The starting design is a 68-residue minibinder set against a helix-turn-helix transcriptional regulator from a Chloroflexota bacterium.

Target sequence: MYSSPLTSPPSLREFRAHFQALASLTRLRILQHLAGVPQTTVQDLADALDVSQPRLSWHLRMLRRGHLVNSRRSGRAVYCSLNREAIHAYQRELSSLMAPRPKVRAPNERSEVYLR

Starting design: MTRREKMTEIAYKFLEKRRDKLKDEGEIDDGVIDAYNLLEKKLGKKFDYEEKIEAFDVIHDVLEEVLK

Predicted structure:
Amino acid sequence: MYSSPLTSPPSLREFRAHFQALASLTRLRILQHLAGVPQTTVQDLADALDVSQPRLSWHLRMLRRGHLVNSRRSGRAVYCSLNREAIHAYQRELSSLMAPRPKVRAPNERSEVYLR
Amino acid sequence: MTRREKMTEIAYKFLEKRRDKLKDEGEIDDGVIDAYNLLEKKLGKKFDYEEKIEAFDVIHDVLEEVLK
Repeated sequence: MYSSPLTSPPSLREFRAHFQALASLTRLRILQHLAGVPQTTVQDLADALDVSQPRLSWHLRMLRRGHLVNSRRSGRAVYCSLNREAIHAYQRELSSLMAPRPKVRAPNERSEVYLR
Repeated sequence: MTRREKMTEIAYKFLEKRRDKLKDEGEIDDGVIDAYNLLEKKLGKKFDYEEKIEAFDVIHDVLEEVLK
């Protein structure tokens, strides 16, 4: 299973989902755990964090909507991993979202893309 | 009525009644899990992976509407 990179800058709606997913101590603990391994099963993650599987599934759903984790099913197991490429893209594009708008710059500046 | 529409109706009635108990992160998480368990009970089955994803999608949409 491969993570999917972002092919265009996130919309404001996608930024909202990204930050909604980050706004939880439980989800931050999940991300911290996933940062330390290439992948894990949902069952192992639930055991490691002492979170019930339905509650973990809810949190993973929020993280997937925010492009913070990838999931794939293989047999009876569901594997999840950090979506590192998307996370780095969101960090980069957040800075662009808040960059000053050029008034005298050449037309190759892209600061207006995120406001449309 | 589709399954999704039925789940939406069940989740909405449940969460709307609990609006005043959905204030902090822990209360919201508990409400979501209680709604999920109610959906399984009302539909008479344990959800598989795809059904679980759909159920939480519905619950999240309902939660946003209730907490508007």

The binder presents its second and third helices to the target. Its V32, I33, Y36, F56 and H60 lie against a target helix bearing P54, R55 and W58, while Y49 rests on the target's strand residues R73 and V78. The binder's D29 hydrogen-bonds to target W58 and its E25 to target S24, and its D30, D57 and E64 pair with target R55, R61 and R16, respectively. All structures and outcomes here are computed at the interface, and none is measured.

We begin in the binder's third helix. What is the likely effect of E50D?

Result: Likely no real change in binding. E50 has no lasting contact with the target, whereas the shorter D50 forms a salt bridge with target R73. Such pairs may be worth little where water competes for both charges. The starting design stays.

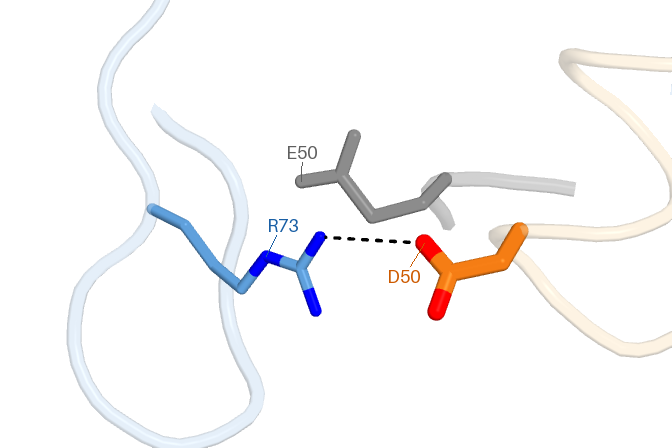
E50D beside target R73, with the old side chain gray, the new one orange and target residues blue. Each close-up shows one of several predicted models, with close polar atoms joined by dashes; the text follows the consensus of the predictions, so the two can differ.

Will D30E, in the second helix, let the binder engage the target more strongly?

Result: Yes, more strongly, the model predicts. Both acids pair with target R55, but glutamate's extra carbon may let the helix settle more comfortably. Nearby, binder D29 gains a salt bridge with target R27, and binder E25 trades target S24 for Q20 and A23. D30E is carried forward.

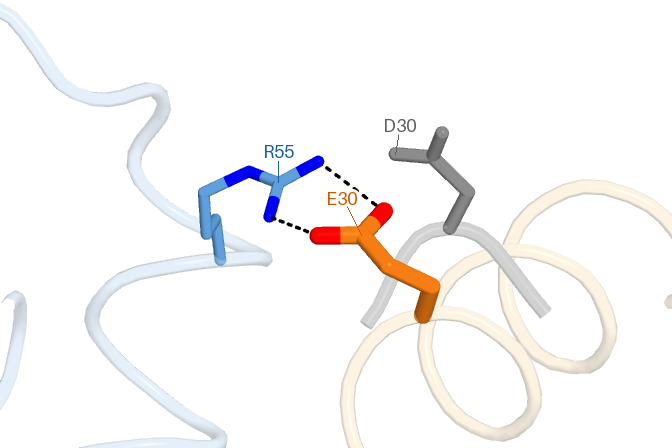
D30E with target R55.

How does E25I, also in the second helix, compare with the best design so far?

Result: Its predicted affinity falls short. Here E25 lies against the target's Q20 and A23 and pairs with R27. Isoleucine keeps only the A23 contact, and binder K52 leaves target P54. Giving up a working charge pair probably contributes to the loss. E25 stays in this round.

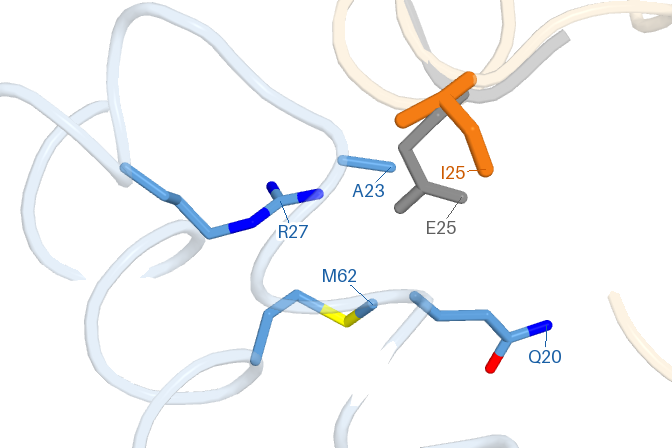
E25I with target Q20, A23, R27 and M62.

Which direction does binding move with I33Y?

Result: Sharply downward, in the prediction. I33, in the second helix, sits against the target's R55 and W58. With tyrosine there, the model cannot place the binder reliably, so we have no new contacts from which to read a cause. We keep isoleucine.

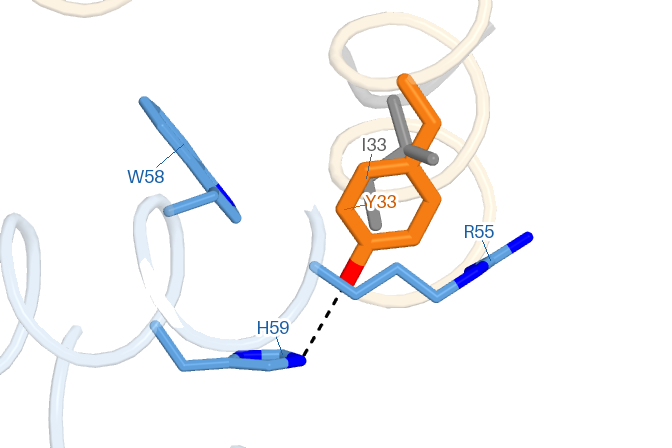
I33Y with target R55, W58 and H59.

What should we expect from D29F, one turn earlier in that helix?

Result: Likely a large loss in binding. D29 pairs with target R27, hydrogen-bonds to W58 and nestles against W58 and H59. Phenylalanine can make neither polar link, which may be why no dependable arrangement of the complex emerges. D29 stays.

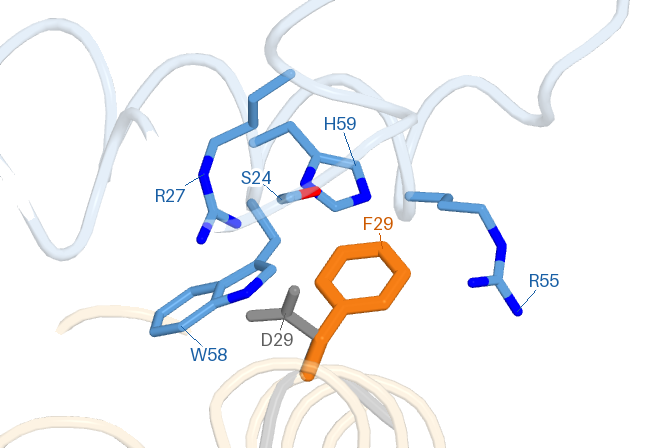
D29F, overlaid on the earlier design's pose, with target S24, R27, R55, W58 and H59.

Does F56N, in the third helix, give the binder a firmer hold?

Result: No, the predicted hold is far weaker. F56 covers the target's P54, S57 and W58. With asparagine, the binder docks differently and N56 only grazes target R65. A small polar amide seems a poor partner for proline and tryptophan rings, and the change is dropped.

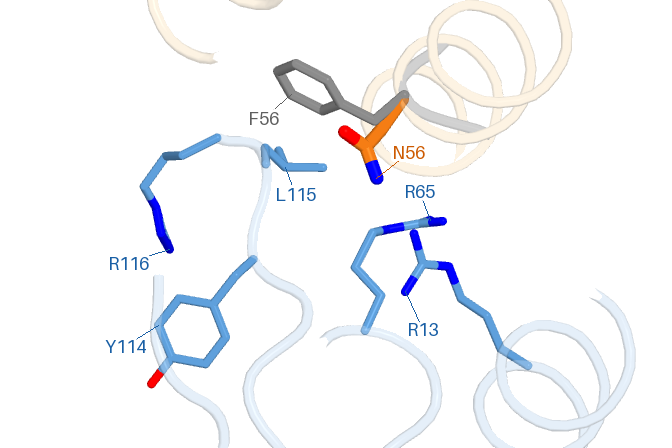
F56N, with the earlier binder overlaid on the variant's pose, and target R13, R65, Y114, L115 and R116.

How does K52M, one turn back along that helix, compare in affinity?

Result: It is predicted to outperform the best design so far by a wide margin. Lysine touches target P54, while methionine reaches both P54 and S57. It plausibly supplies a flexible, hydrophobic surface without bringing a positive charge to this arginine-rich face. The gain comes even though binder E25 loses its contacts with target Q20, A23 and R27. K52M is carried forward.

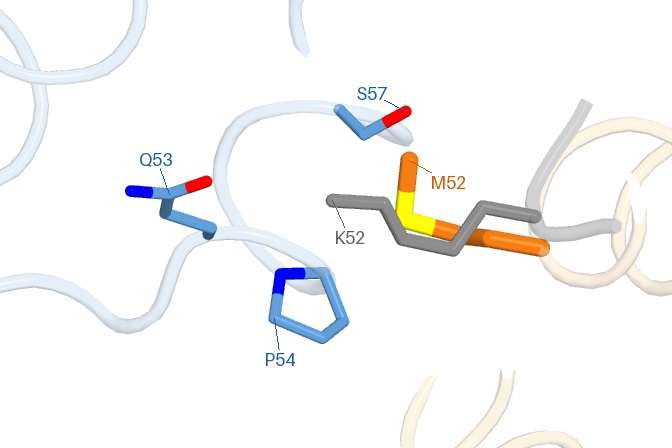
K52M with target Q53, P54 and S57.

Which way does binding go with D29H?

Result: Steeply downward, as computed. Histidine lies against the target's R55, W58 and H59, but the salt bridge to R27 and the hydrogen bond to W58 are gone. Binder I33 also leaves target W58, and binder H60 loses a hydrogen bond to target R61. Although binder E25 picks up R27, the design does not recover. As with phenylalanine, a ring appears unable to replace the small acid, so D29 remains.

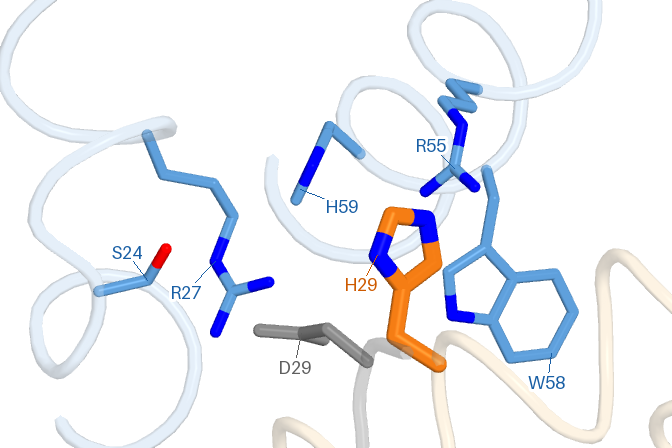
D29H with target S24, R27, R55, W58 and H59.

What is the likely effect of M52N?

Result: A large predicted loss in binding. Methionine's packing against target P54 and S57 gives way to a single hydrogen bond with S57. That bond apparently cannot repay the loss of nonpolar cover over the proline. We keep methionine.

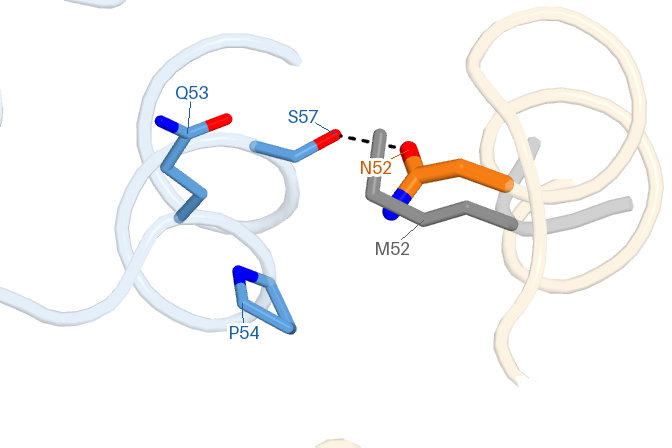
M52N with target Q53, P54 and S57.

Will I33W strengthen the binder's grip?

Result: No, the modelled grip is about the same. Tryptophan keeps the contact with target R55 and exchanges W58 for P54, while binder E25 regains target A23 and R27. Size alone therefore cannot account for the tyrosine result, and the contacts leave the difference unexplained. I33 stays.

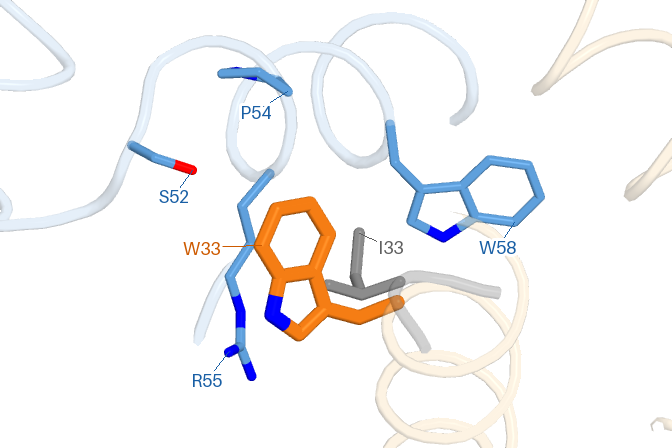
I33W with target S52, P54, R55 and W58.

Where does E30L stand against the best design so far?

Result: Far below it in predicted affinity. Glutamate pairs with target R55, whereas leucine finds no stable partner. The position seems to need a charge that complements the arginine, and E30 is retained.

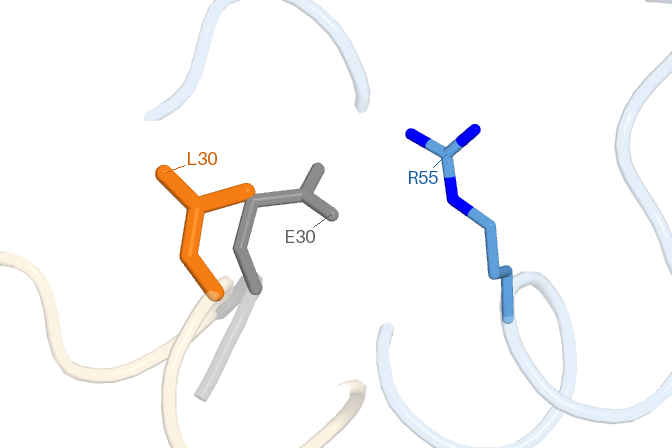
E30L with target R55.

In which direction does Y36K, in the second helix, move binding?

Result: Well downward, by the prediction. Tyrosine rests on target P54, which lysine hardly reaches. The binder's I33 and Y49 also lose target W58 and R73, respectively, and new contacts from binder F56 to target S57 and binder E64 to target R16 do not compensate. A flat ring probably suits proline better than a mobile, charged chain does. Y36 stays.

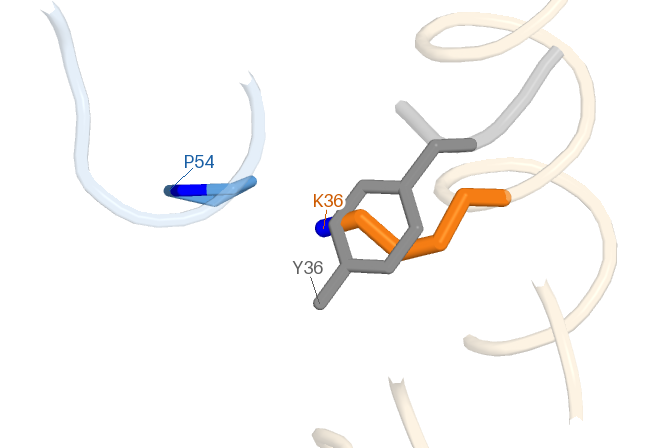
Y36K with target P54.

What is E25I likely to do in the design that now carries M52?

Result: Likely a gain in binding. In this background E25 has no persistent target contact, so there is no salt bridge to sacrifice. Isoleucine settles against target Q20, and binder H60 adds a contact with target M62. The change that hurt before K52M now helps, which suggests that its value depends on what the glutamate is already doing. E25I is carried forward.

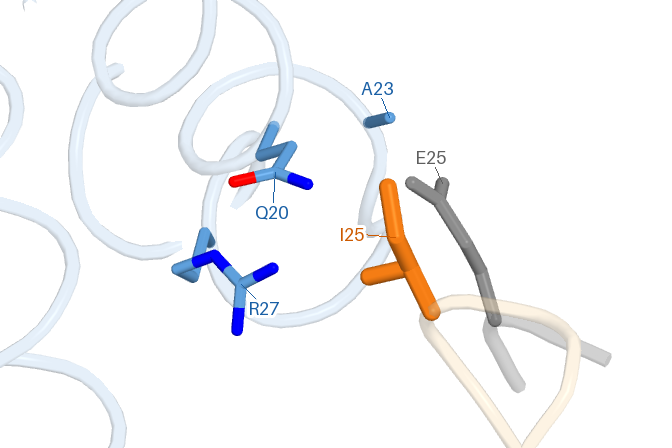
E25I with target Q20, A23 and R27.

Will F56L let the binder engage the target more strongly?

Result: No, it is predicted to bind about as strongly. Leucine holds the target's S57 and W58 but releases P54. Binder M52 gains target Q53, and binder L63 reaches target W58 as I33 leaves it. Set beside asparagine, this suggests that hydrophobic character matters more here than an aromatic ring. F56 stays.

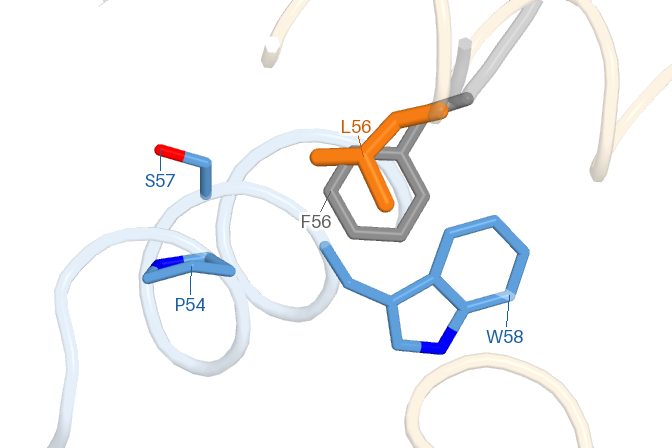
F56L with target P54, S57 and W58.

How does E30T measure up to the best design so far?

Result: It falls short in computed affinity. Threonine is short and neutral, and the salt bridge with target R55 disappears. Binder D29 also loses its packing on target W58, and binder Y49 leaves target R73 and V78, though binder H60 gains a hydrogen bond to target R65. Polarity without charge seems insufficient, so we keep E30.

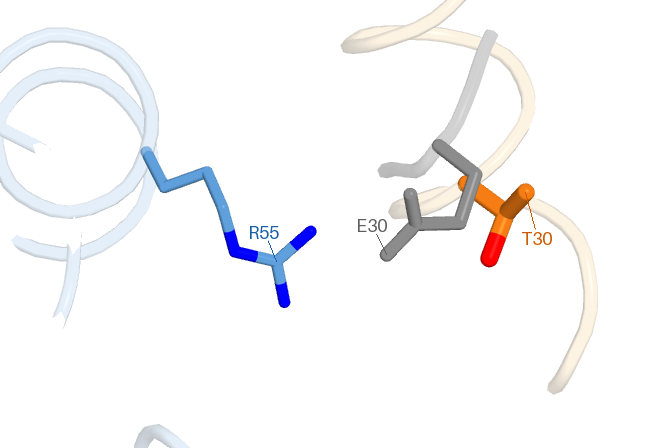
E30T with target R55.

Which direction does binding take with D57E, in the third helix?

Result: Neither, as predicted binding stays flat. Aspartate forms a salt bridge with target R61, but glutamate merely brushes it, and binder H60 loses target M62. Lengthening an acid does not bring the benefit here that it brings at binder position 30. D57 stays.

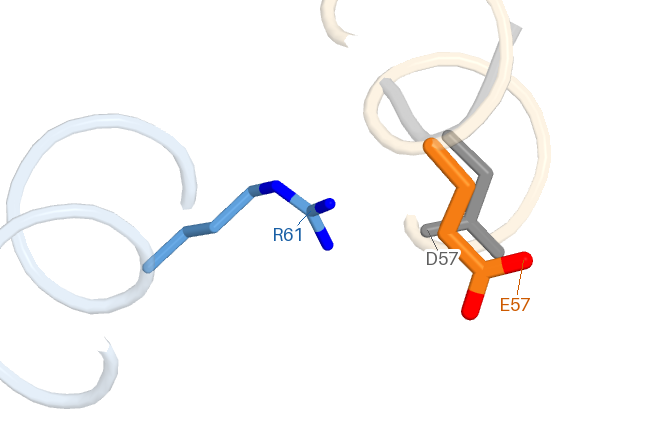
D57E with target R61.

And what is the likely effect of D57Y?

Result: Likely no real change in binding. Tyrosine removes the charge and scarcely meets target R61. Binder Y49 also loses target R73 and V78, and binder H60 loses target M62. The contacts do not explain why these losses are tolerated, but both changes at position 57 suggest that its salt bridge is dispensable. We keep D57.

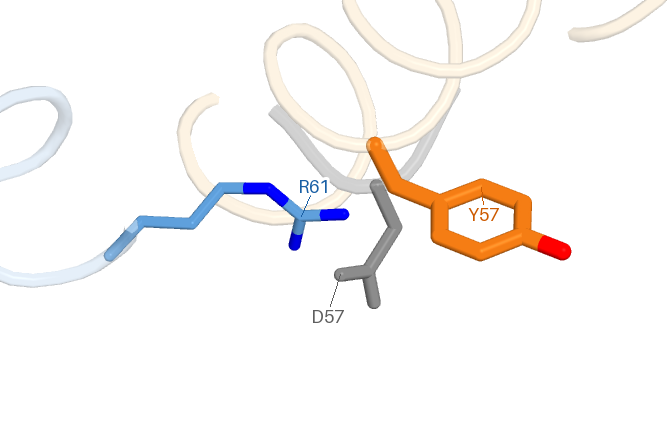
D57Y with target R61.

Does E64D, near the end of the third helix, tighten binding?

Result: No, the model puts it about level. E64 here pairs with target R65, while the shorter aspartate keeps no regular contact. This peripheral salt bridge appears to contribute little, and E64 remains.

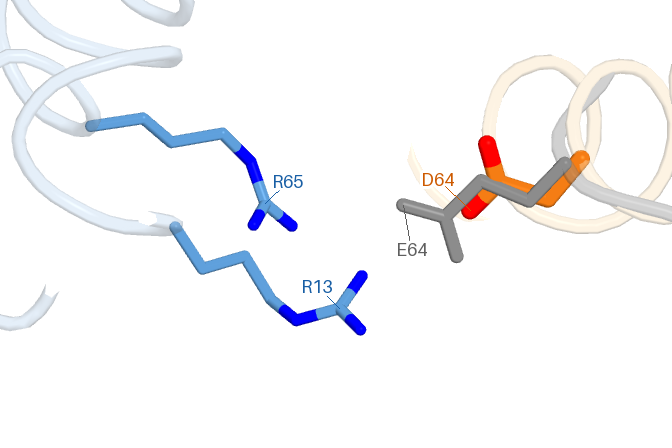
E64D with target R13 and R65.

The best design overall carries D30E, K52M and E25I. It is predicted to bind far better than the starting design, and its interface is modelled with confidence.

Final design: MTRREKMTEIAYKFLEKRRDKLKDIGEIDEGVIDAYNLLEKKLGKKFDYEEMIEAFDVIHDVLEEVLK

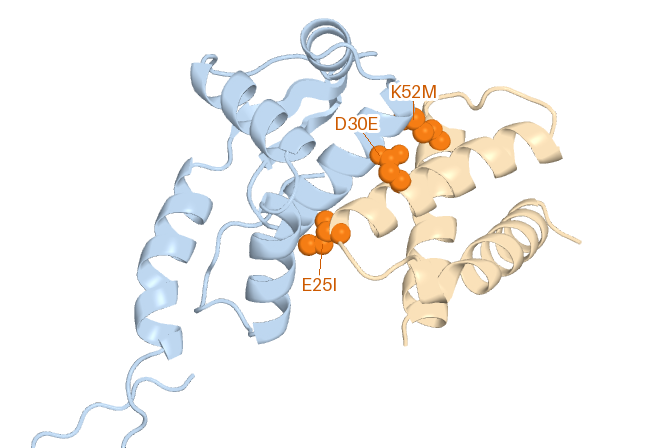
The final complex, with the target pale blue, the binder pale orange and the side chains that differ from the start as orange spheres.

So what does this target want from a binder? The predictions favor hydrophobic cover over the target's P54, S57 and W58. On the binder, that means methionine at 52, phenylalanine or leucine at 56, tyrosine at 36, and isoleucine or tryptophan at 33. Binder V32 and H60 also lie against target W58, though neither is varied here.

Beside that patch, the predictions favor two acids on the binder: aspartate at 29, serving target R27 and W58, and glutamate at 30, serving target R55. Isoleucine at binder position 25 is favored once M52 is present and the glutamate there has lost its partners. The binder's salt bridges from positions 50, 57 and 64 make little predicted difference.

The choices on the binder that the predictions disfavor are asparagine at 52 or 56, lysine at 36 or 52, tyrosine at 33, and any of the tested replacements that remove the negative charge at 29 or 30.